Designing a minibinder against bacterial AlkB

The site on AlkB, an alpha-ketoglutarate-dependent dioxygenase, mixes charged loops with aromatic and aliphatic side chains. A binder must cover the nonpolar surfaces while giving the polar groups it buries partners to replace water.

Target sequence: MRRPFREPGDNPGLHLLKKSLSPGERRDIVAWLETLHPIWEMRYSKNNPPPSGQKQRQLLRPVYWLGNWQFACLNYYHPPKGIENRCVRAEPYPPALQGVVRHAEEFVRSHFPREDVPPGWHLNTCLINFYGDRIEGDRRIDCARVGEHKDFELGPVVSLSLGEKALFQFVKSDGAKEASRVIVQQWLEDGDLQIFGGYRFKKQLFHRVQRVQKGSAVFRLPVENFETRRINFTFRYVPDEHILPWTKLPAAAREDTRAYVDELARNSEFFRRALIPG

Starting binder: DLLGLLFFYEFKYSFFQLLMNLDFEEMEKVKEEFNKIDFPEEVREEFKSAFNVMKRKFKNPDFFDFYQ

Predicted starting complex, target first:
């Protein structure tokens, strides 16, 4: 039987593992997800105000982070000096996720050359994106797409998808066109585990989420006016020395994020303790 | 200096990551300075690609918050 979509040598550094969760694993992960209270963030803050030509805005969709939290107002997009002062220690992975994370780490160690995996690499941070529609009165706003980007986190990236399928594309521009040219694309379906790394997929190509196949909302989350149809776990590596307890952030960063940590503390013992000095 | 900064970003970070820190006017100034230098074709292609992506971000910034 042939592998799902890749032969060695065709797209080294990009792998798609279909149906990576047992029904029991999926059930346990979804049960845990339904206990979460994802939060809405504003893009800017008092100490990081909008630059010329931009205005303050609420982000398109709620999120939840594990391992560390990279608040939007601390400029998640903006590498460095940024990383050491922007990665706030957050909850560890729940038991339901630990198996798939270990499986993915083993896969990376056995399928990627050493030069593509930094020393000490392990999947110690996770961004959970809740994709779907935001409802504003009679309007439905499509919050299920992500524009072209490259991750600043080093080493292979692992993505676990649940719910409706999404079209994930690796793209580039030749500089003569405004639209990006699709180089490789994959439908990411429920239970799919996508793993990518190396120069081609980490530095050379952009990636994006162009569409989620529409259907009924599939997840029950306590988020008003938002219909979640797809959930993605993106696991990445941030060197441990850059992940700080909230209390050790610079004063300006603590000021800018206090309201979010207070909101998290309402439903997280971890964040309740994060507010206590010492 | 701009030339040193661009070269440093080409080796350690992508031009996308450099341009993400700039507003539109700053980005245009960097483009003007970049075009004065005869970089290898692959370097010019990376810059143009990153610049075009950033133009879309300024038009529709919401889709560029929190990556997958």
């Amino acid at each position: 039987m042939r592998r799902p979509f890749r032969e060695p040598g065709d797209n080294p550094g990009l792998h798609l593992l279909k149906k990576s969760l047992s029904p029991g694993e999926r059930r346990d992960i979804v049960a845990w997800l339904e206990t979460l209270h994802p939060i809405w963030e504003m893009r800017y803050s008092k100490n990081n105000p909008p630059p010329s030509g931009q205005k303050q805005r609420q982000l398109l969709r709620p999120v939840y982070w594990l391992g560390n939290w990279q608040f939007a107002c601390l400029n998640y997009y903006h590498p460095p000096k940024g990383i050491e002062n922007r990665c706030v220690r957050a909850e560890p992975y729940p038991p339901a996720l630990q198996g798939v994370v270990r499986h993915a780490e083993e896969f990376v160690r056995s399928h990627f050359p050493r030069e593509d995996v930094p020393p000490g690499w392990h999947l110690n941070t996770c961004l959970i994106n809740f994709y779907g529609d935001r409802i504003e009165g009679d309007r439905r706003i499509d919050c299920a797409r992500v524009g072209e980007h490259k991750d600043f986190e080093l080493g292979p990236v692992v993505s676990l998808s649940l719910g409706e399928k999404a079209l994930f594309q690796f793209v580039k521009s030749d500089g003569a066109k405004e639209a990006s040219r699709v180089i490789v694309q994959q439908w990411l379906e429920d239970g799919d585990l996508q793993i990518f790394g190396g120069y081609r997929f980490k530095k050379q190509l952009f990636h994006r989420v162009q569409r989620v196949q529409k259907g009924s909302a599939v997840f029950r989350l306590p988020v008003e006016n938002f219909e979640t149809r797809r959930i993605n776990f993106t696991f990445r590596y941030v060197p441990d020395e850059h992940i700080l307890p909230w209390t050790k952030l610079p004063a300006a960063a603590r000021e800018d994020t206090r309201a979010y940590v207070d909101e998290l503390a309402r439903n997280s013992e971890f964040f309740r303790r994060a507010l206590i000095p010492g | 200096d701009l030339l040193g900064l661009l070269f440093f970003y080409e080796f350690k970070y992508s031009f996308f990551q450099l341009l993400m820190n700039l507003d539109f006017e700053e980005m245009e100034k960097v483009k003007e300075e970049f075009n004065k230098i005869d970089f290898p074709e692959e370097v010019r292609e990376e810059f143009k690609s990153a610049f075009n992506v950033m133009k879309r971000k300024f038009k529709n910034p919401d889709f560029f918050d929190f990556y997958q």

The starting design has 68 residues and meets the target through its helices and C-terminal tail. All structures and outcomes here come from computation, with no laboratory measurement behind them. Each step makes replacements in the binder and is judged against the working design, the best so far.

Step 1. With p.Asp62Asn, the design is expected to be a much weaker binder. Asp62, in the tail, only grazes target Arg57 and Leu60, yet the variant cannot be docked reliably. Losing a negative charge near arginine may matter, although such light contact hardly explains so large an effect.

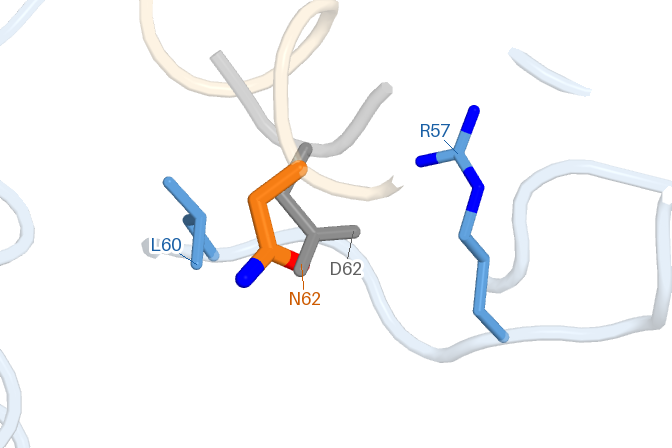
p.Asp62Asn overlaid on the earlier pose near target Arg57 and Leu60, with the old side chain gray, the new orange and target residues blue. Throughout, dashed lines are the polar contacts of just the one model drawn; only those that persist from model to model count as bonds in the text.

Step 2. The pair p.Tyr13Glu and p.Phe16Val is expected to give a weaker binder. In helix 1, Tyr13 rests on target Pro79 and Pro80, whereas glutamate just brushes Pro80 and Lys203. In helix 2, Val16 keeps target Lys150 and Phe206 but loses His149. Reduced aromatic surface at either position could be responsible.

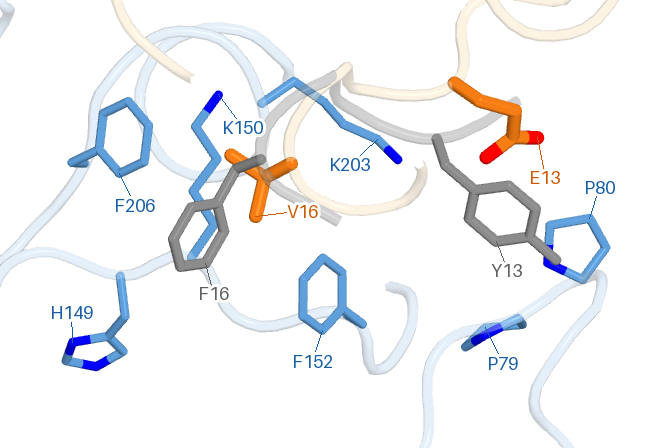
p.Tyr13Glu and p.Phe16Val with target Pro79, Pro80, His149, Lys150 and Phe206.

Step 3. Combining p.Val53Lys, p.Phe64Leu, p.Asp65Gln and p.Gln68Asn is expected to make a much weaker binder. No dependable pose emerges. Originally, Val53 in helix 4 sits against target Glu148 and Phe206, and Phe64 against Gly147 and Glu148. Asp65 forms salt bridges with target Arg43 and Arg57, which neutral glutamine cannot, and Gln68 hydrogen-bonds to Tyr131 and Arg230, which shorter asparagine might miss. Blame cannot be apportioned.

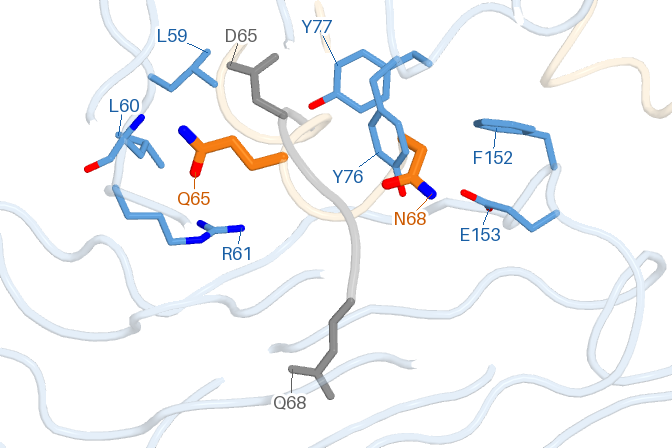
p.Asp65Gln and p.Gln68Asn overlaid on the earlier pose near target Leu59, Arg61, Tyr76 and Tyr77.

Step 4. The variant carrying p.Tyr13Phe, p.Asn52Asp, p.Phe58Arg and p.Phe64His is expected to be a much weaker binder. Its placement is uncertain. Asn52 and Phe58, in helix 4, have only glancing contacts to lose. A more polar ring at 64 may suit target Gly147 and Glu148 poorly, but the four effects are inseparable.

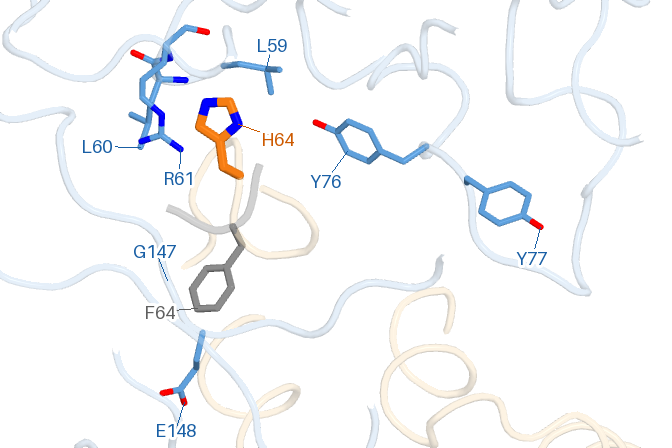
p.Phe64His with target Leu60, Gly147 and Glu148.

Step 5. Together, p.Arg56Asn and p.Phe63Gln are expected to produce a much weaker binder. Arg56 reaches from helix 4 to form a salt bridge with target Glu148 and hydrogen bonds with Ser180 and the Glu178 backbone. Phe63 lies on target Leu60 and Arg145. Asparagine lacks the charge and reach, and glutamine the ring, so either might explain why no convincing pose remains.

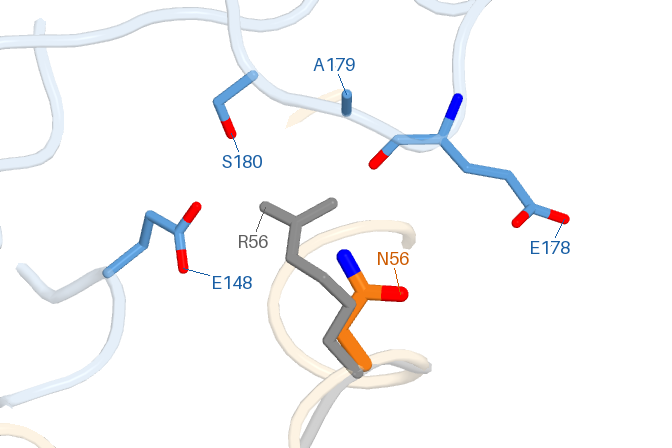
p.Arg56Asn overlaid on the earlier pose near target Glu148, Glu178 and Ser180.

Step 6. After p.Gln17His, the design is expected to be a stronger binder. Gln17, in helix 2, contacts target Pro79 and Phe152. Histidine keeps Phe152, exchanges Pro79 for Lys150 and hydrogen-bonds to the Asp151 backbone. A flat ring that also hydrogen-bonds appears to suit this loop. His17 enters the working design.

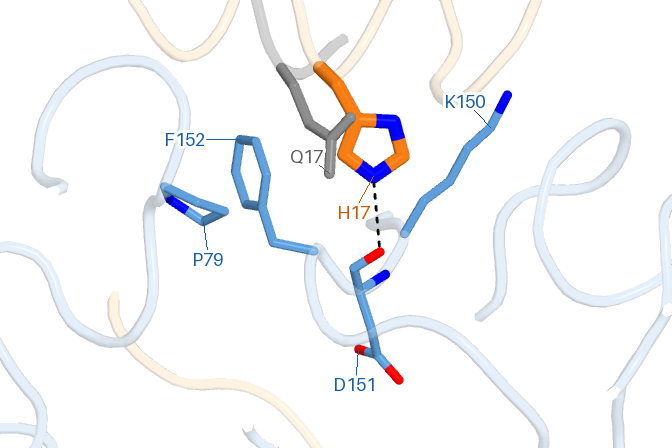
p.Gln17His with target Pro79, Lys150, Asp151 and Phe152.

Step 7. The set p.Phe8Tyr, p.Phe16Trp, p.Met20Lys and p.Asp62Glu is expected to yield a stronger binder. Trp16 covers target His149, Lys150 and Phe206, as phenylalanine does, with a larger ring. Glu62 stays acidic and settles against target Leu60. Lys20 loosens methionine's contact with target Phe152, and position 8 makes no lasting contact either way. All four are carried forward, sharing the credit.

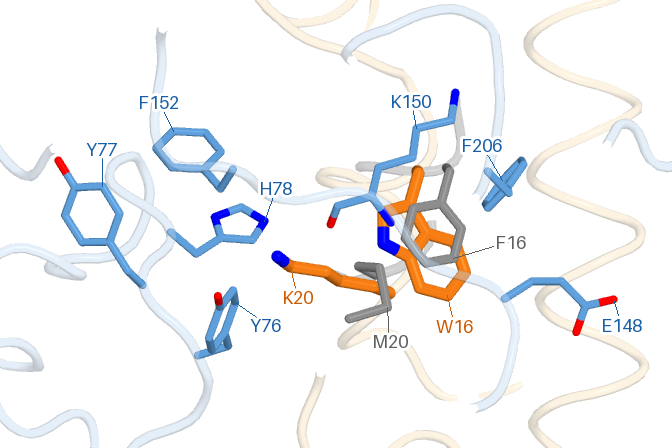
p.Phe16Trp and p.Met20Lys with target His78, Lys150, Phe152 and Phe206.

Step 8. With p.Glu10Lys, p.Glu42Gly, p.Val53Ile and p.Phe66Tyr, a weaker binder is expected. Lys10 loses a faint contact with target Lys203, and Gly42 a hydrogen bond to Tyr199, while Ile53 adds contact with Ser173. In the tail, Tyr66 hydrogen-bonds to the target's Arg61 backbone but leaves Trp65, Ala72 and Tyr76. The new bond may not repay the lost packing, though no replacement is isolated.

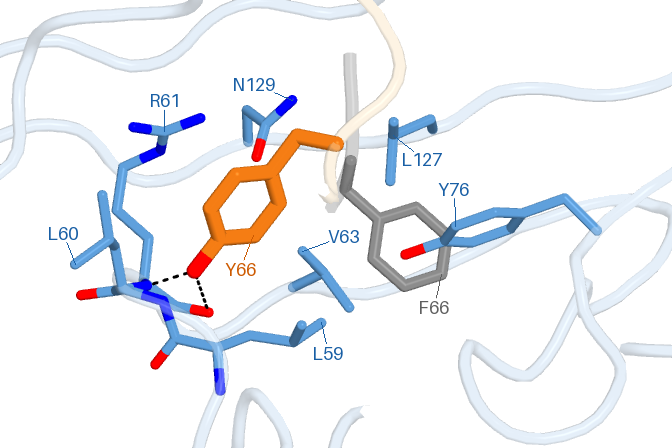
p.Phe66Tyr with target Leu59, Arg61 and Tyr76.

Step 9. The replacements p.Glu10Ile, p.Lys48Arg, p.Ser49Val and p.Pro61Ile are expected to give a much weaker binder. The complex has no trustworthy pose. Glu10 and Lys48 are peripheral, but Ser49 hydrogen-bonds to the target's Ser173 backbone, which a valine side chain cannot do. Pro61 rests on target Gln54 and Arg57 and may stiffen the tail. Either loss could contribute.

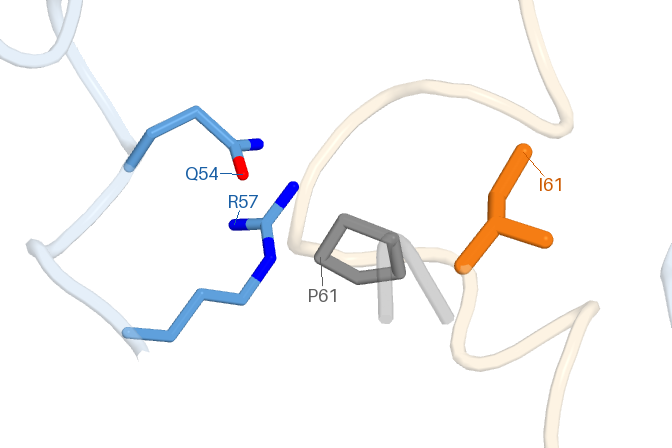
p.Pro61Ile overlaid on the earlier pose near target Gln54 and Arg57.

Step 10. On its own, p.Phe58Tyr is expected to make a much weaker binder. Both rings merely skim target Gln54, and elsewhere binder Phe66 loses contact with target Ala72. These small differences do not account for the cost of one hydroxyl.

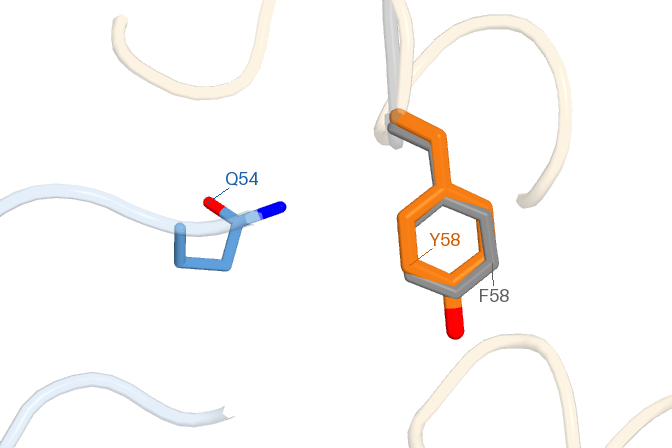
p.Phe58Tyr beside target Gln54.

Step 11. With p.Phe66Gly and p.Tyr67Pro, the design is expected to be an about equally strong binder. Glycine gives up most of the phenylalanine's packing. Pro67 keeps target Tyr76, drops His149 and gains Val63, Trp65 and Leu127, perhaps compensating on that nonpolar patch. The working design is unchanged.

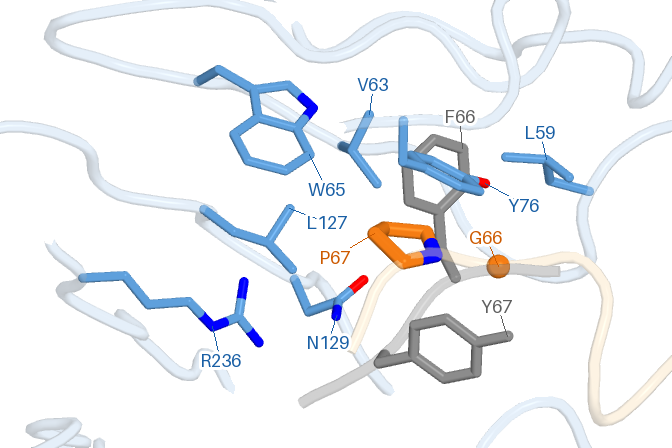
p.Phe66Gly and p.Tyr67Pro with target Val63, Trp65, Tyr76 and Leu127.

Step 12. Alone, p.Tyr67Pro is expected to give a weaker binder. Proline again leaves target His149 and meets Trp65, Tyr76 and Leu127, but misses Val63, while binder Phe66 loses target Ala72. Comparison with step 11 suggests that proline is better tolerated after a small, flexible glycine.

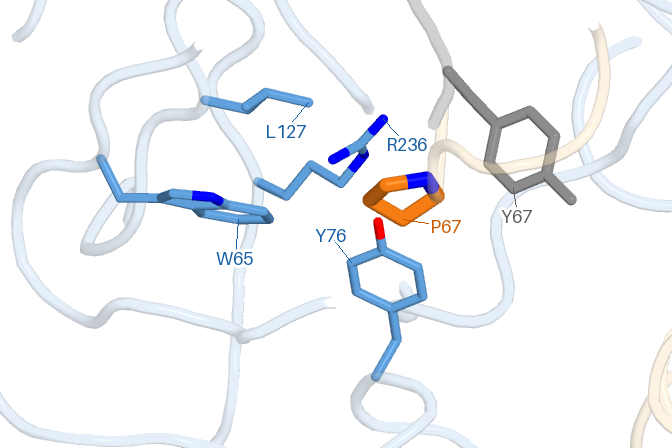
p.Tyr67Pro, with the old binder overlaid on the new pose, near target Trp65, Tyr76 and Leu127.

Step 13. The pair p.Phe11Glu and p.Ser14Gly is expected to make a stronger binder. Position 11, in helix 1, has no persistent target contact, and Gly14, in the following loop, surrenders serine's hydrogen bond to target Lys150. Farther away, binder Tyr67 gains a hydrogen bond to target Glu153 and contact with Arg236, so the benefit may be indirect. Both replacements join the working design.

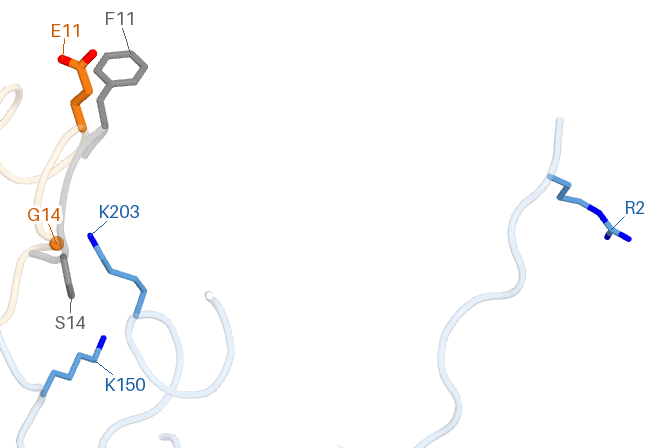
p.Phe11Glu and p.Ser14Gly with target Arg2, Lys150 and Lys203.

Step 14. Making p.His17Phe, p.Val53Ile, p.Pro61Ala and p.Asp65Ala together is expected to leave a much weaker binder. No reliable pose is found. Ala65 cannot keep the salt bridges to target Arg43 and Arg57, a plausible cause. However, His17 against target Lys150 to Phe152, Val53 against Phe206 and Pro61 against Arg57 all change too.

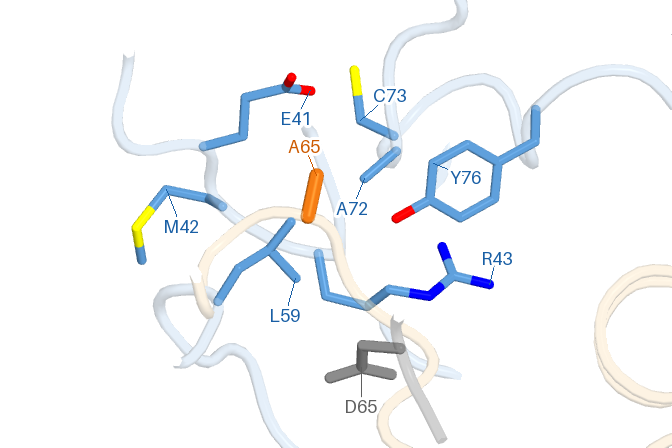
p.Asp65Ala overlaid on the earlier pose near target Arg43, Leu59 and Tyr76.

Step 15. With p.Ala50Ser and p.Tyr67Pro, the design is expected to be a weaker binder. Position 50, in helix 4, stays marginal beside target Phe206. Tyr67 hydrogen-bonds to target Gln70 and Glu153 and lies against Tyr76, His149, Asp151 and Arg236, whereas proline retains only Tyr76. That loss probably matters, in line with step 12.

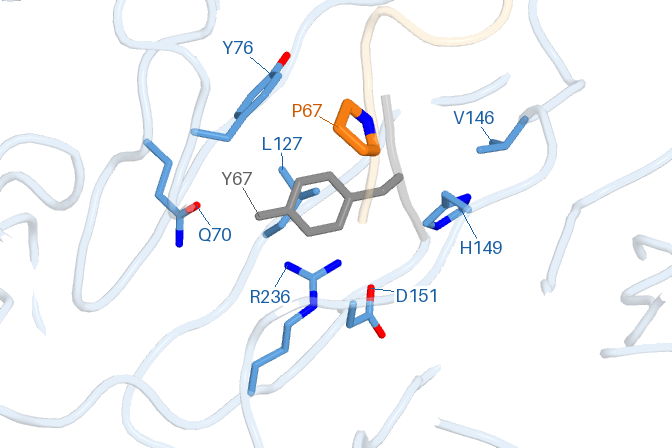
p.Tyr67Pro with target Gln70, Tyr76, His149, Asp151 and Arg236.

The best design overall comes from step 13 and is expected to be a much stronger binder than the start. It carries p.Phe8Tyr, p.Phe11Glu, p.Ser14Gly, p.Phe16Trp, p.Gln17His, p.Met20Lys and p.Asp62Glu.

Final binder: DLLGLLFYYEEKYGFWHLLKNLDFEEMEKVKEEFNKIDFPEEVREEFKSAFNVMKRKFKNPEFFDFYQ

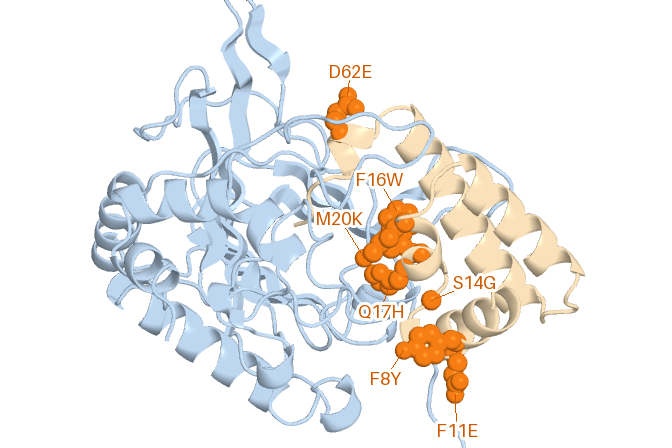
The final complex, with the target pale blue, the binder pale orange and side chains that differ from the start as orange spheres.

The predictions favor a large aromatic at binder position 16, over target His149, Lys150 and Phe206, and histidine at 17, beside Asp151 and Phe152. In helix 4, they favor keeping Ser49 for the target's Ser173 backbone, Val53 for Phe206 and Arg56 for Glu148. The tail carries much of the interface: Pro61 and Asp65 meet target Arg57, Phe63, Phe64 and Phe66 supply packing, and Tyr67 and Gln68 supply hydrogen bonds. Most of these positions are varied only in groups, so their individual importance is inferred.

The clearest things to avoid are asparagine at 62, where the better designs keep an acid, tyrosine at 58, and proline at 67 while Phe66 remains. The predictions also lean against removing the charges at 56 and 65 or shrinking the aromatics at 13 and 16.